Student: The target is the XisI protein from Cyanobacteriota: MDSLDNYYEVIKSILVEYAKLPYAHGKLERKLVIGEDRRNYVLLTVGELKGKRVHSCIVHLEVVGDKIWIHEDGLEDGITDDLLRAGIPQNKIVLGFYLPHIRRYTEFAVN

The starting design is an antibody Fv: VH: DVQLQQSGAELVRPGASVKLSCKASGYDLTEYRIHWVKQTPVHGLEWIGAIRILNGFTAYSQKFKGKATKTADKSSSTAYMELRSLTSEDSAVYYCTIKNRKGKLRDYWGQGTLVTVSS VL: DIVMTQSPKSMSMSVGERVTLSCKASENIFIYVSWYQQKPEQSPKLLIYGAIFNYTGVPDRFTGSGSATDFTLTLSSVQAEDLADYYCGQDRRGTLTFGAGTKLELK

A model of the two together, with the target as the first chain:
Amino acid sequence: MDSLDNYYEVIKSILVEYAKLPYAHGKLERKLVIGEDRRNYVLLTVGELKGKRVHSCIVHLEVVGDKIWIHEDGLEDGITDDLLRAGIPQNKIVLGFYLPHIRRYTEFAVN
Amino acid sequence: DVQLQQSGAELVRPGASVKLSCKASGYDLTEYRIHWVKQTPVHGLEWIGAIRILNGFTAYSQKFKGKATKTADKSSSTAYMELRSLTSEDSAVYYCTIKNRKGKLRDYWGQGTLVTVSS
Amino acid sequence: DIVMTQSPKSMSMSVGERVTLSCKASENIFIYVSWYQQKPEQSPKLLIYGAIFNYTGVPDRFTGSGSATDFTLTLSSVQAEDLADYYCGQDRRGTLTFGAGTKLELK
């Protein structure tokens, strides 16, 4: 069974690379927030665009038990392919943005 | 407030080339791929390919390799598509769009560019 | 490449009729299908995503269903403003592939 530390290293490595991507316009930046218990990972967009404050969630992952729950996934290609390439099995990933009865029709775990 | 603004209609002769543009505004869309779609009455919506404005990476449908070339200008958040060696079969409306994704819903389409190839 | 096959190519209806449109994928795409409506002189508009979810502002008379390879779009009671071309598109791969479309016309 992979340790919480292994999931931490995998998730952090993936999200740090997304956080480095530049914005072409505006005073926007990406911020990666990691909970002290190493279970919640949030990638945010923050700043200003067209004179308005911007604050939105790009990705929210949570480690619950031995599984990685995806609560929000705003990436164009999705975060799941990054997780799979890093060696996380399909049955350890849960699409938390779906209700349980929908999850059983996906390729990932229901819970 | 995301918008995809496409260049105007084109009337061109067979054998010529045309370069279409798609300007993205709103959030910084350089992190997204801009997809190009051809529409004719006979074939409906056909995917041509995509380009990620941020790094210039492209993908092409096998059918359109050699016909279409995609480029991008990161500073203006604009994607371009050049169609070459035009024939009457290239007459169509061409759209740019951002693909709808699994976890975050987006529905952004350009207004379309009509290309008419005639003698 | 994932091939999306739509049927029928066209159909004629009266207002108030129930309509079912079909879309088949050449491989398992789970629930990763969108349905689009396109009216004359307009860009396509998203109706359904994730096979079954209505996009914001889409009336409840539109219902998506299916999974794996077989998908349907049902209009429970066709209205005049629903006369359009309808496309399914796969969201499983990074490509963006569509069916050939179904034209919905008045009798």

How does it sit?

Tutor: Every structure and binding effect here comes from computation, not measurement. Numbering is sequential along each chain, and residues without a VH or VL label are the target's. VH Arg33 and VH Arg52 form salt bridges with the acidic loop residues Glu76 and Asp77, while CDR-H3 hydrogen-bonds to the nearby backbone. The VL loops rest against Tyr98, Ile102, Tyr105, Thr106 and Glu107.

Student: The first round is VH Asp28→Gln/VL Phe30→Met. What happens?

Tutor: The aspartate lies against Tyr23, and the phenylalanine against Thr106 and Glu107. The pair is predicted to weaken binding greatly. No reliable pose emerges, so neither the new contacts nor the responsible mutation can be identified.

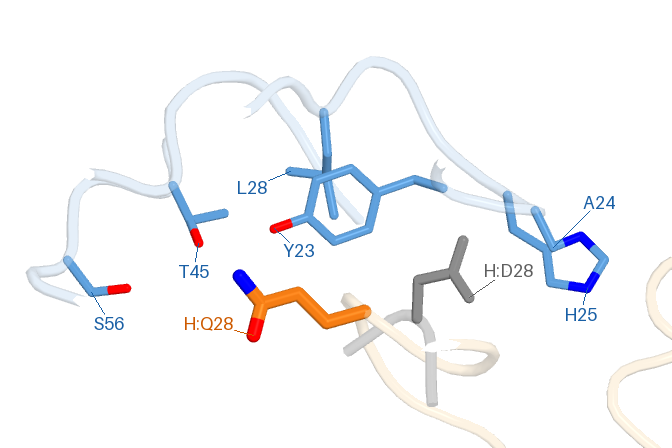
VH Asp28→Gln is laid onto the earlier pose near Tyr23, Ala24 and His25, with the old side chain gray, the new one orange and target residues blue. Only one of the repeated predictions is pictured each time, with dashes for its possible hydrogen bonds; some don't hold up in repeat predictions, and the text doesn't count them.

Student: What about VH Arg33→Lys/VH Arg106→Phe?

Tutor: VH Arg33 pairs with Glu76 and Asp77, and VH Arg106 hydrogen-bonds to the Gly74 backbone. Predicted binding stays about level. Lysine keeps the Asp77 salt bridge and a backbone hydrogen bond with Glu76, while phenylalanine finds no lasting partner. Retaining the positive charge may suffice at VH 33.

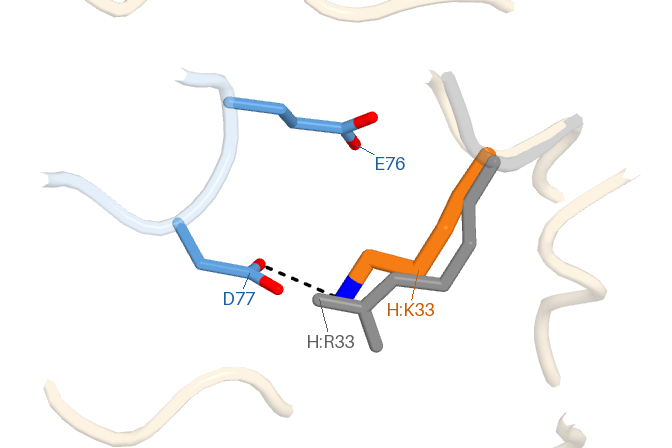
VH Arg33→Lys is shown with Glu76 and Asp77.

Student: And VH Glu31→Trp/VL Phe30→Tyr?

Tutor: The glutamate makes a salt bridge with Arg30, and the phenylalanine covers Thr106 and Glu107. This round is predicted to strengthen binding and becomes the incumbent, the best design so far. Tryptophan settles against Tyr18, Arg30, Ile58 and Leu75, while tyrosine keeps the phenylalanine's partners. Burying that largely hydrophobic patch plausibly outweighs the lost salt bridge, though either mutation could contribute.

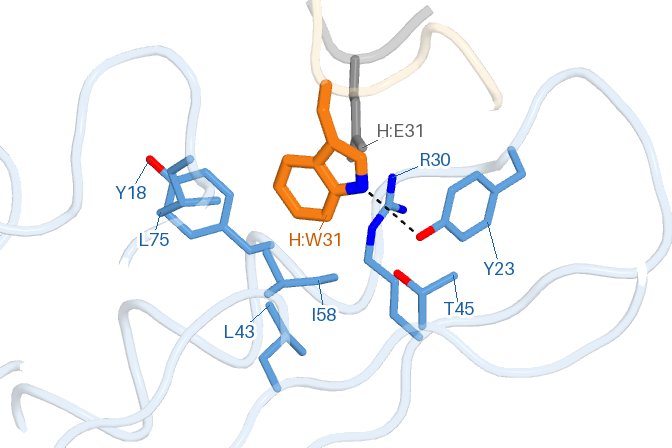
VH Glu31→Trp appears among Tyr18, Arg30, Ile58 and Leu75.

Student: Next is VH Trp31→Glu/VH Lys104→Asn.

Tutor: The tryptophan covers that patch. The lysine pairs with Glu72, bonds backbone to backbone with Asp73 and leans on Gly74. Binding is predicted to weaken, so the incumbent stays. Glutamate regains Arg30 but gives up the hydrophobic packing, and asparagine only grazes Glu72 and Asp73. Either loss could matter.

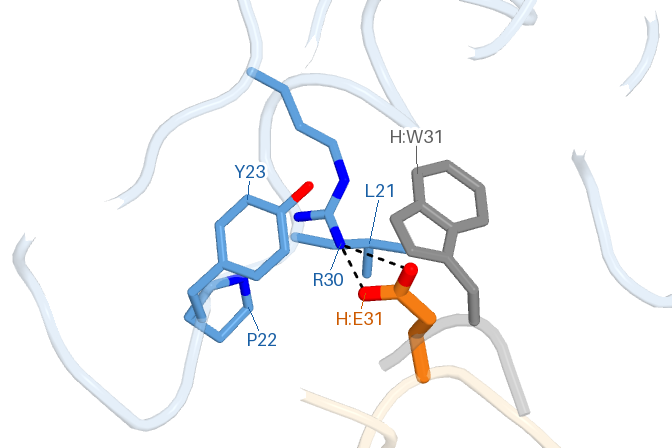
VH Trp31→Glu is shown near Leu21, Tyr23 and Arg30, with the old binder laid onto the new pose.

Student: What does VH Leu105→Ala do alone?

Tutor: This CDR-H3 leucine has no stable contact with the target. Trimming it is predicted to strengthen binding, and the mutation is kept. Alanine has no stable contact either, so the interface offers no explanation; an effect on loop shape is only a guess.

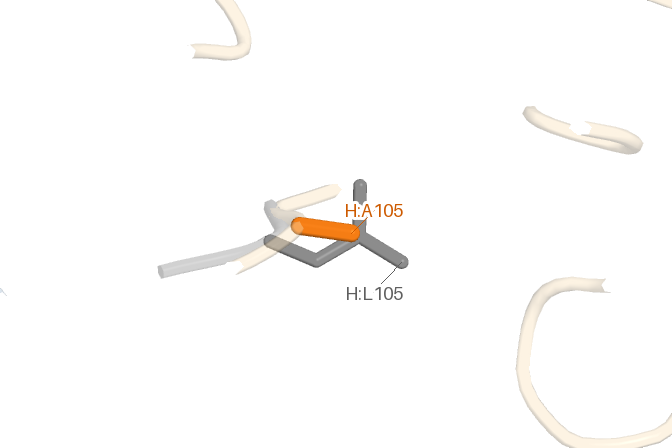
VH Leu105→Ala is shown with no target residue close enough to draw.

Student: How about VH Arg106→Val/VL Ile31→His?

Tutor: The arginine now only brushes Gly74, whereas the isoleucine nestles against Tyr98, Tyr105 and Thr106. Together the mutations are predicted to weaken binding sharply. Valine makes no lasting contact. Histidine hydrogen-bonds to Tyr98 but loses Tyr105, and the salt bridges from VH Arg52 to Glu76 and VH Lys102 to Glu107 disappear. Since replacing VH Arg106 was tolerated earlier, I suspect the polar ring fits poorly, although valine may share the blame.

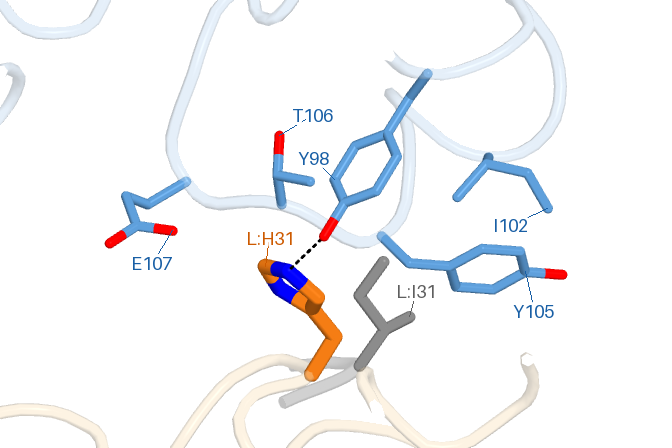
VL Ile31→His is drawn with Tyr98, Tyr105 and Thr106.

Student: What comes of VH Thr30→Val/VH Arg101→Gly?

Tutor: The threonine hydrogen-bonds to the Pro22 backbone. The arginine lies along Gly74 and Glu76 and bonds to the Leu75 backbone. The combination is predicted to strengthen binding, making it the new incumbent. Yet valine only skims Pro22, and glycine only skims Glu76. The contacts don't account for the gain, though glycine might let CDR-H3 settle more comfortably.

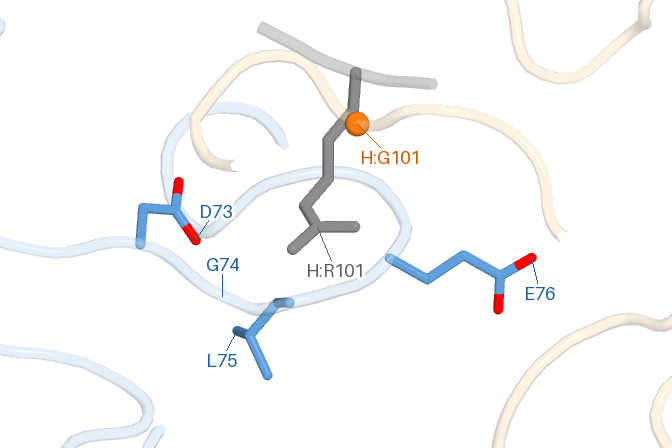
VH Arg101→Gly is shown beside Gly74, Leu75 and Glu76.

Student: Then VH Arg33→Lys/VH Gly103→Arg?

Tutor: VH Arg33 still holds Glu76 and Asp77, while the glycine scarcely reaches Asp73 and Phe97. Binding is predicted to be essentially unchanged, and the incumbent remains. Lysine keeps both salt bridges, again suggesting that either cation serves. The new arginine pairs with Glu72 and rests on Asp73 and Phe97, so added contacts need not bring a net gain.

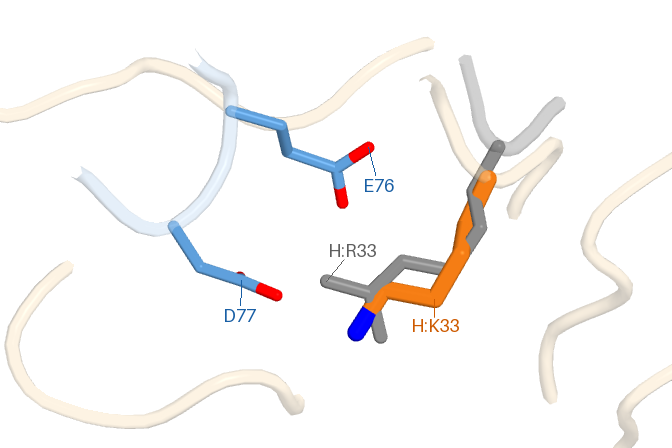
VH Arg33→Lys is seen next to Glu76 and Asp77.

Student: What about VL Tyr32→Arg by itself?

Tutor: The tyrosine lies against Glu107 and hydrogen-bonds to it. Swapping it is predicted to weaken binding. Despite its complementary charge, arginine forms no persistent contact with the target. Its long, flexible side chain apparently fails to hold the position the ring occupied.

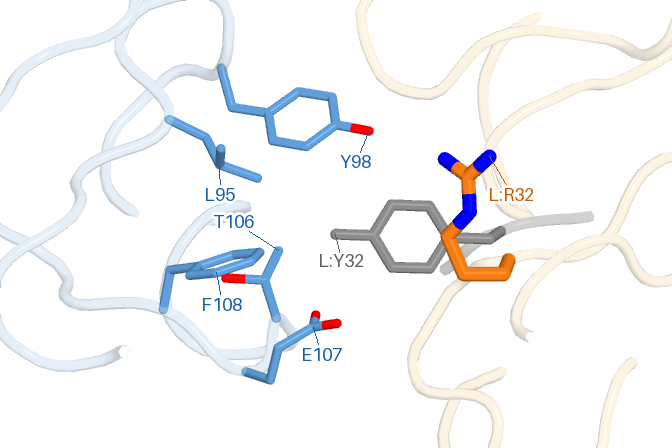
VL Tyr32→Arg is drawn near Tyr98, Thr106 and Glu107.

Student: And VL Tyr32→Phe/VL Ile52→Asp?

Tutor: The tyrosine engages Glu107 as before, and the isoleucine sits against Ile102. This pair is predicted to weaken binding substantially. Phenylalanine, lacking the hydroxyl, only brushes Tyr98, Thr106 and Glu107, and aspartate hardly meets Ile102. Putting a charge beside a hydrophobic side chain is probably costly, but that cannot be separated from the lost hydrogen bond.

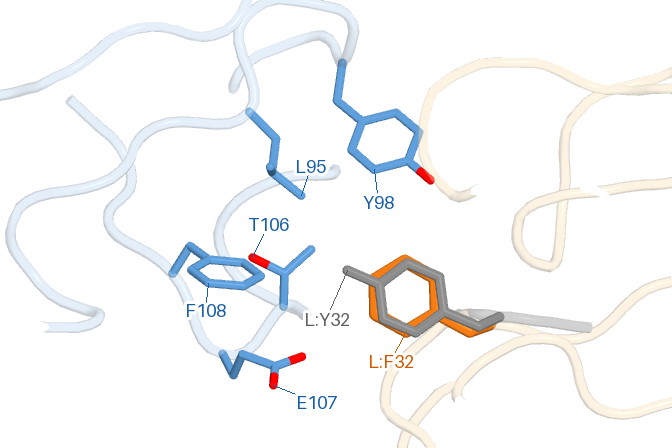
VL Tyr32→Phe appears with Tyr98, Thr106 and Glu107.

Student: Next comes VH Asp28→Glu/VL Arg92→Ile.

Tutor: The aspartate now just grazes Tyr23, and the arginine forms a salt bridge with Glu107. Predicted binding hardly moves, and neither mutation is kept. Neither new residue holds a target contact, although VH Tyr27 picks up Leu28 and Thr45. That salt bridge seems dispensable, perhaps because VL Tyr30 and VL Tyr32 also engage Glu107.

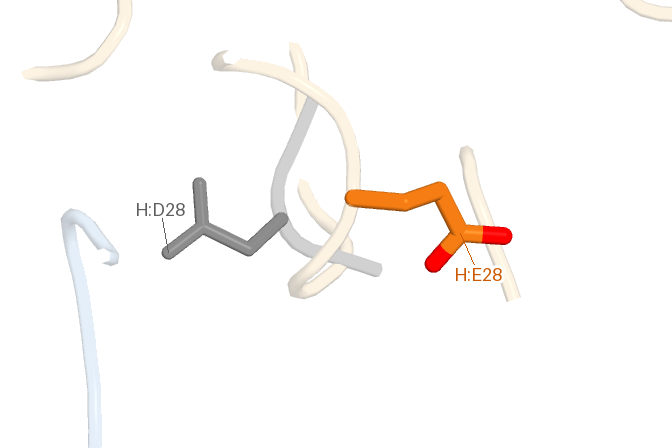
VH Asp28→Glu is shown with the old binder laid onto the new pose and no target residue near enough to draw.

Student: How does VH Trp31→Asp/VH Gly103→Pro fare?

Tutor: In the incumbent, the tryptophan covers Leu21, Ile58 and Leu75, and the glycine lightly touches Asp73 and Phe97. These mutations are predicted to weaken binding. Aspartate meets Tyr18 and Leu21, leaving Ile58 and Leu75 to VH Val30, while proline presses on Asp73 and Phe97. A small acid probably suits the patch poorly, though proline could also strain CDR-H3.

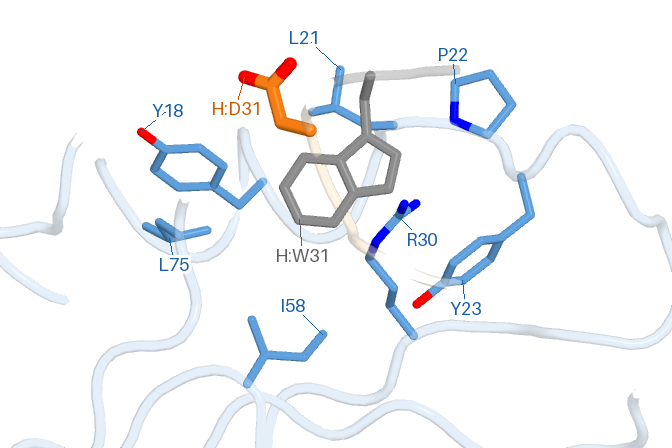
VH Trp31→Asp is drawn among Tyr18, Leu21, Ile58 and Leu75.

Student: What about VH Gly26→Leu/VL Tyr32→Gln?

Tutor: The glycine is at the edge of Leu49, and the tyrosine bonds to Glu107. No real change in binding is predicted, so the incumbent holds. Leucine skims His25 and glutamine skims Glu107, while VH Asp28 gains a salt bridge with Arg30 and VH Leu29 reaches Ala24. Those gains may compensate; in any case, the tyrosine's hydrogen bond is not always required.

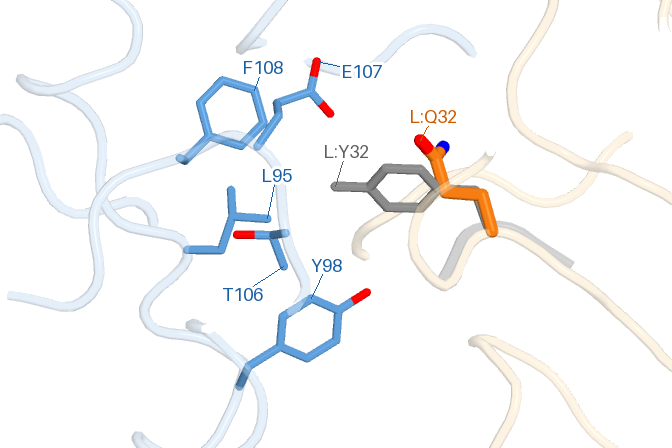
VL Tyr32→Gln is shown near Tyr98, Thr106 and Glu107.

Student: And VH Tyr32→Ala/VH Arg106→Phe?

Tutor: This tyrosine, in CDR-H1, only brushes Gly74 and Glu76, and the arginine hydrogen-bonds to the Gly74 backbone. The round is predicted to weaken binding severely. Alanine scarcely reaches Glu76, phenylalanine has no stable partner, and VH Lys102 loses its backbone bond with Tyr98, though new salt bridges appear elsewhere. The same phenylalanine was tolerated in an earlier design, so the tyrosine is the likelier cause, perhaps because it supports the loops.

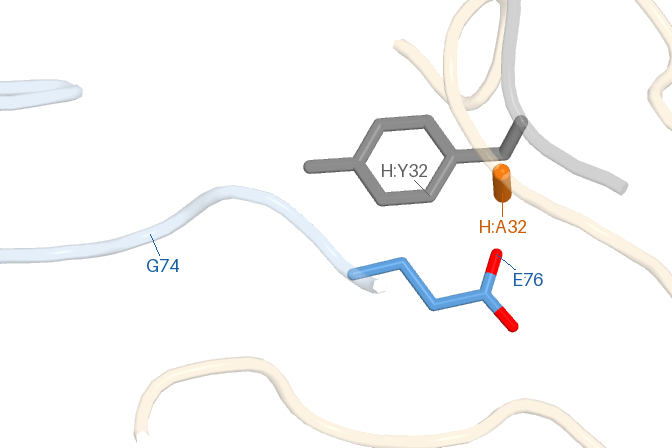
VH Tyr32→Ala appears beside Gly74 and Glu76.

Student: What happens with VH Gly26→Ser/VL Ile31→Val?

Tutor: The glycine grazes Leu49, and the isoleucine spans Tyr98, Tyr105 and Thr106. Binding is predicted to weaken here. Serine makes no lasting contact. Valine keeps Tyr98 but trades the other two for Ile102, which VL Phe53 loses. As with histidine, the isoleucine's particular fit may be what is missing, although serine's part is unresolved.

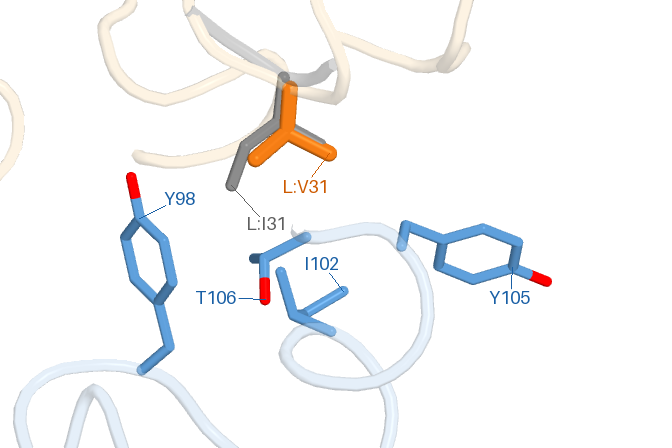
VL Ile31→Val is drawn with Tyr98, Ile102, Tyr105 and Thr106.

Student: Which design is best overall?

Tutor: The incumbent from round seven, carrying VH Thr30→Val/VH Glu31→Trp/VH Arg101→Gly/VH Leu105→Ala/VL Phe30→Tyr. It is predicted to bind much more strongly than the start, with a confidently modelled interface. Its sequence is: VH: DVQLQQSGAELVRPGASVKLSCKASGYDLVWYRIHWVKQTPVHGLEWIGAIRILNGFTAYSQKFKGKATKTADKSSSTAYMELRSLTSEDSAVYYCTIKNGKGKARDYWGQGTLVTVSS VL: DIVMTQSPKSMSMSVGERVTLSCKASENIYIYVSWYQQKPEQSPKLLIYGAIFNYTGVPDRFTGSGSATDFTLTLSSVQAEDLADYYCGQDRRGTLTFGAGTKLELK

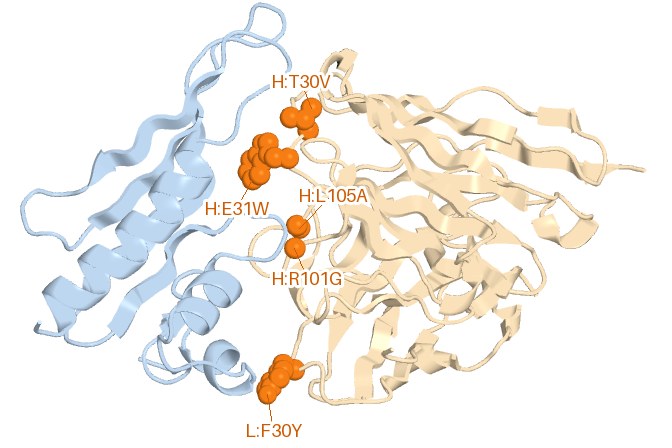
The final complex shows the target in pale blue, the binder in pale orange and the side chains that differ from the start as orange spheres.

Student: So what does this target want from a binder?

Tutor: The predictions favor a large aromatic at VH 31 over Leu21, Ile58 and Leu75, and a positive side chain at VH 33 facing Glu76 and Asp77. They favor small residues at VH 101 and VH 105, for reasons the contacts leave open, and keeping VH Tyr32 and VH Lys104.

On the VL side, they favor isoleucine at VL 31 against Tyr98, Tyr105 and Thr106, a hydrophobe at VL 52 against Ile102, and tyrosines at VL 30 and VL 32 around Glu107, though glutamine at VL 32 is tolerated in one pairing.

They argue against acids at VH 31 or VL 52, histidine or valine at VL 31, and arginine at VL 32. Most of this rests on paired mutations, but overall, well-fitted hydrophobic packing appears to do more for predicted binding than additional salt bridges.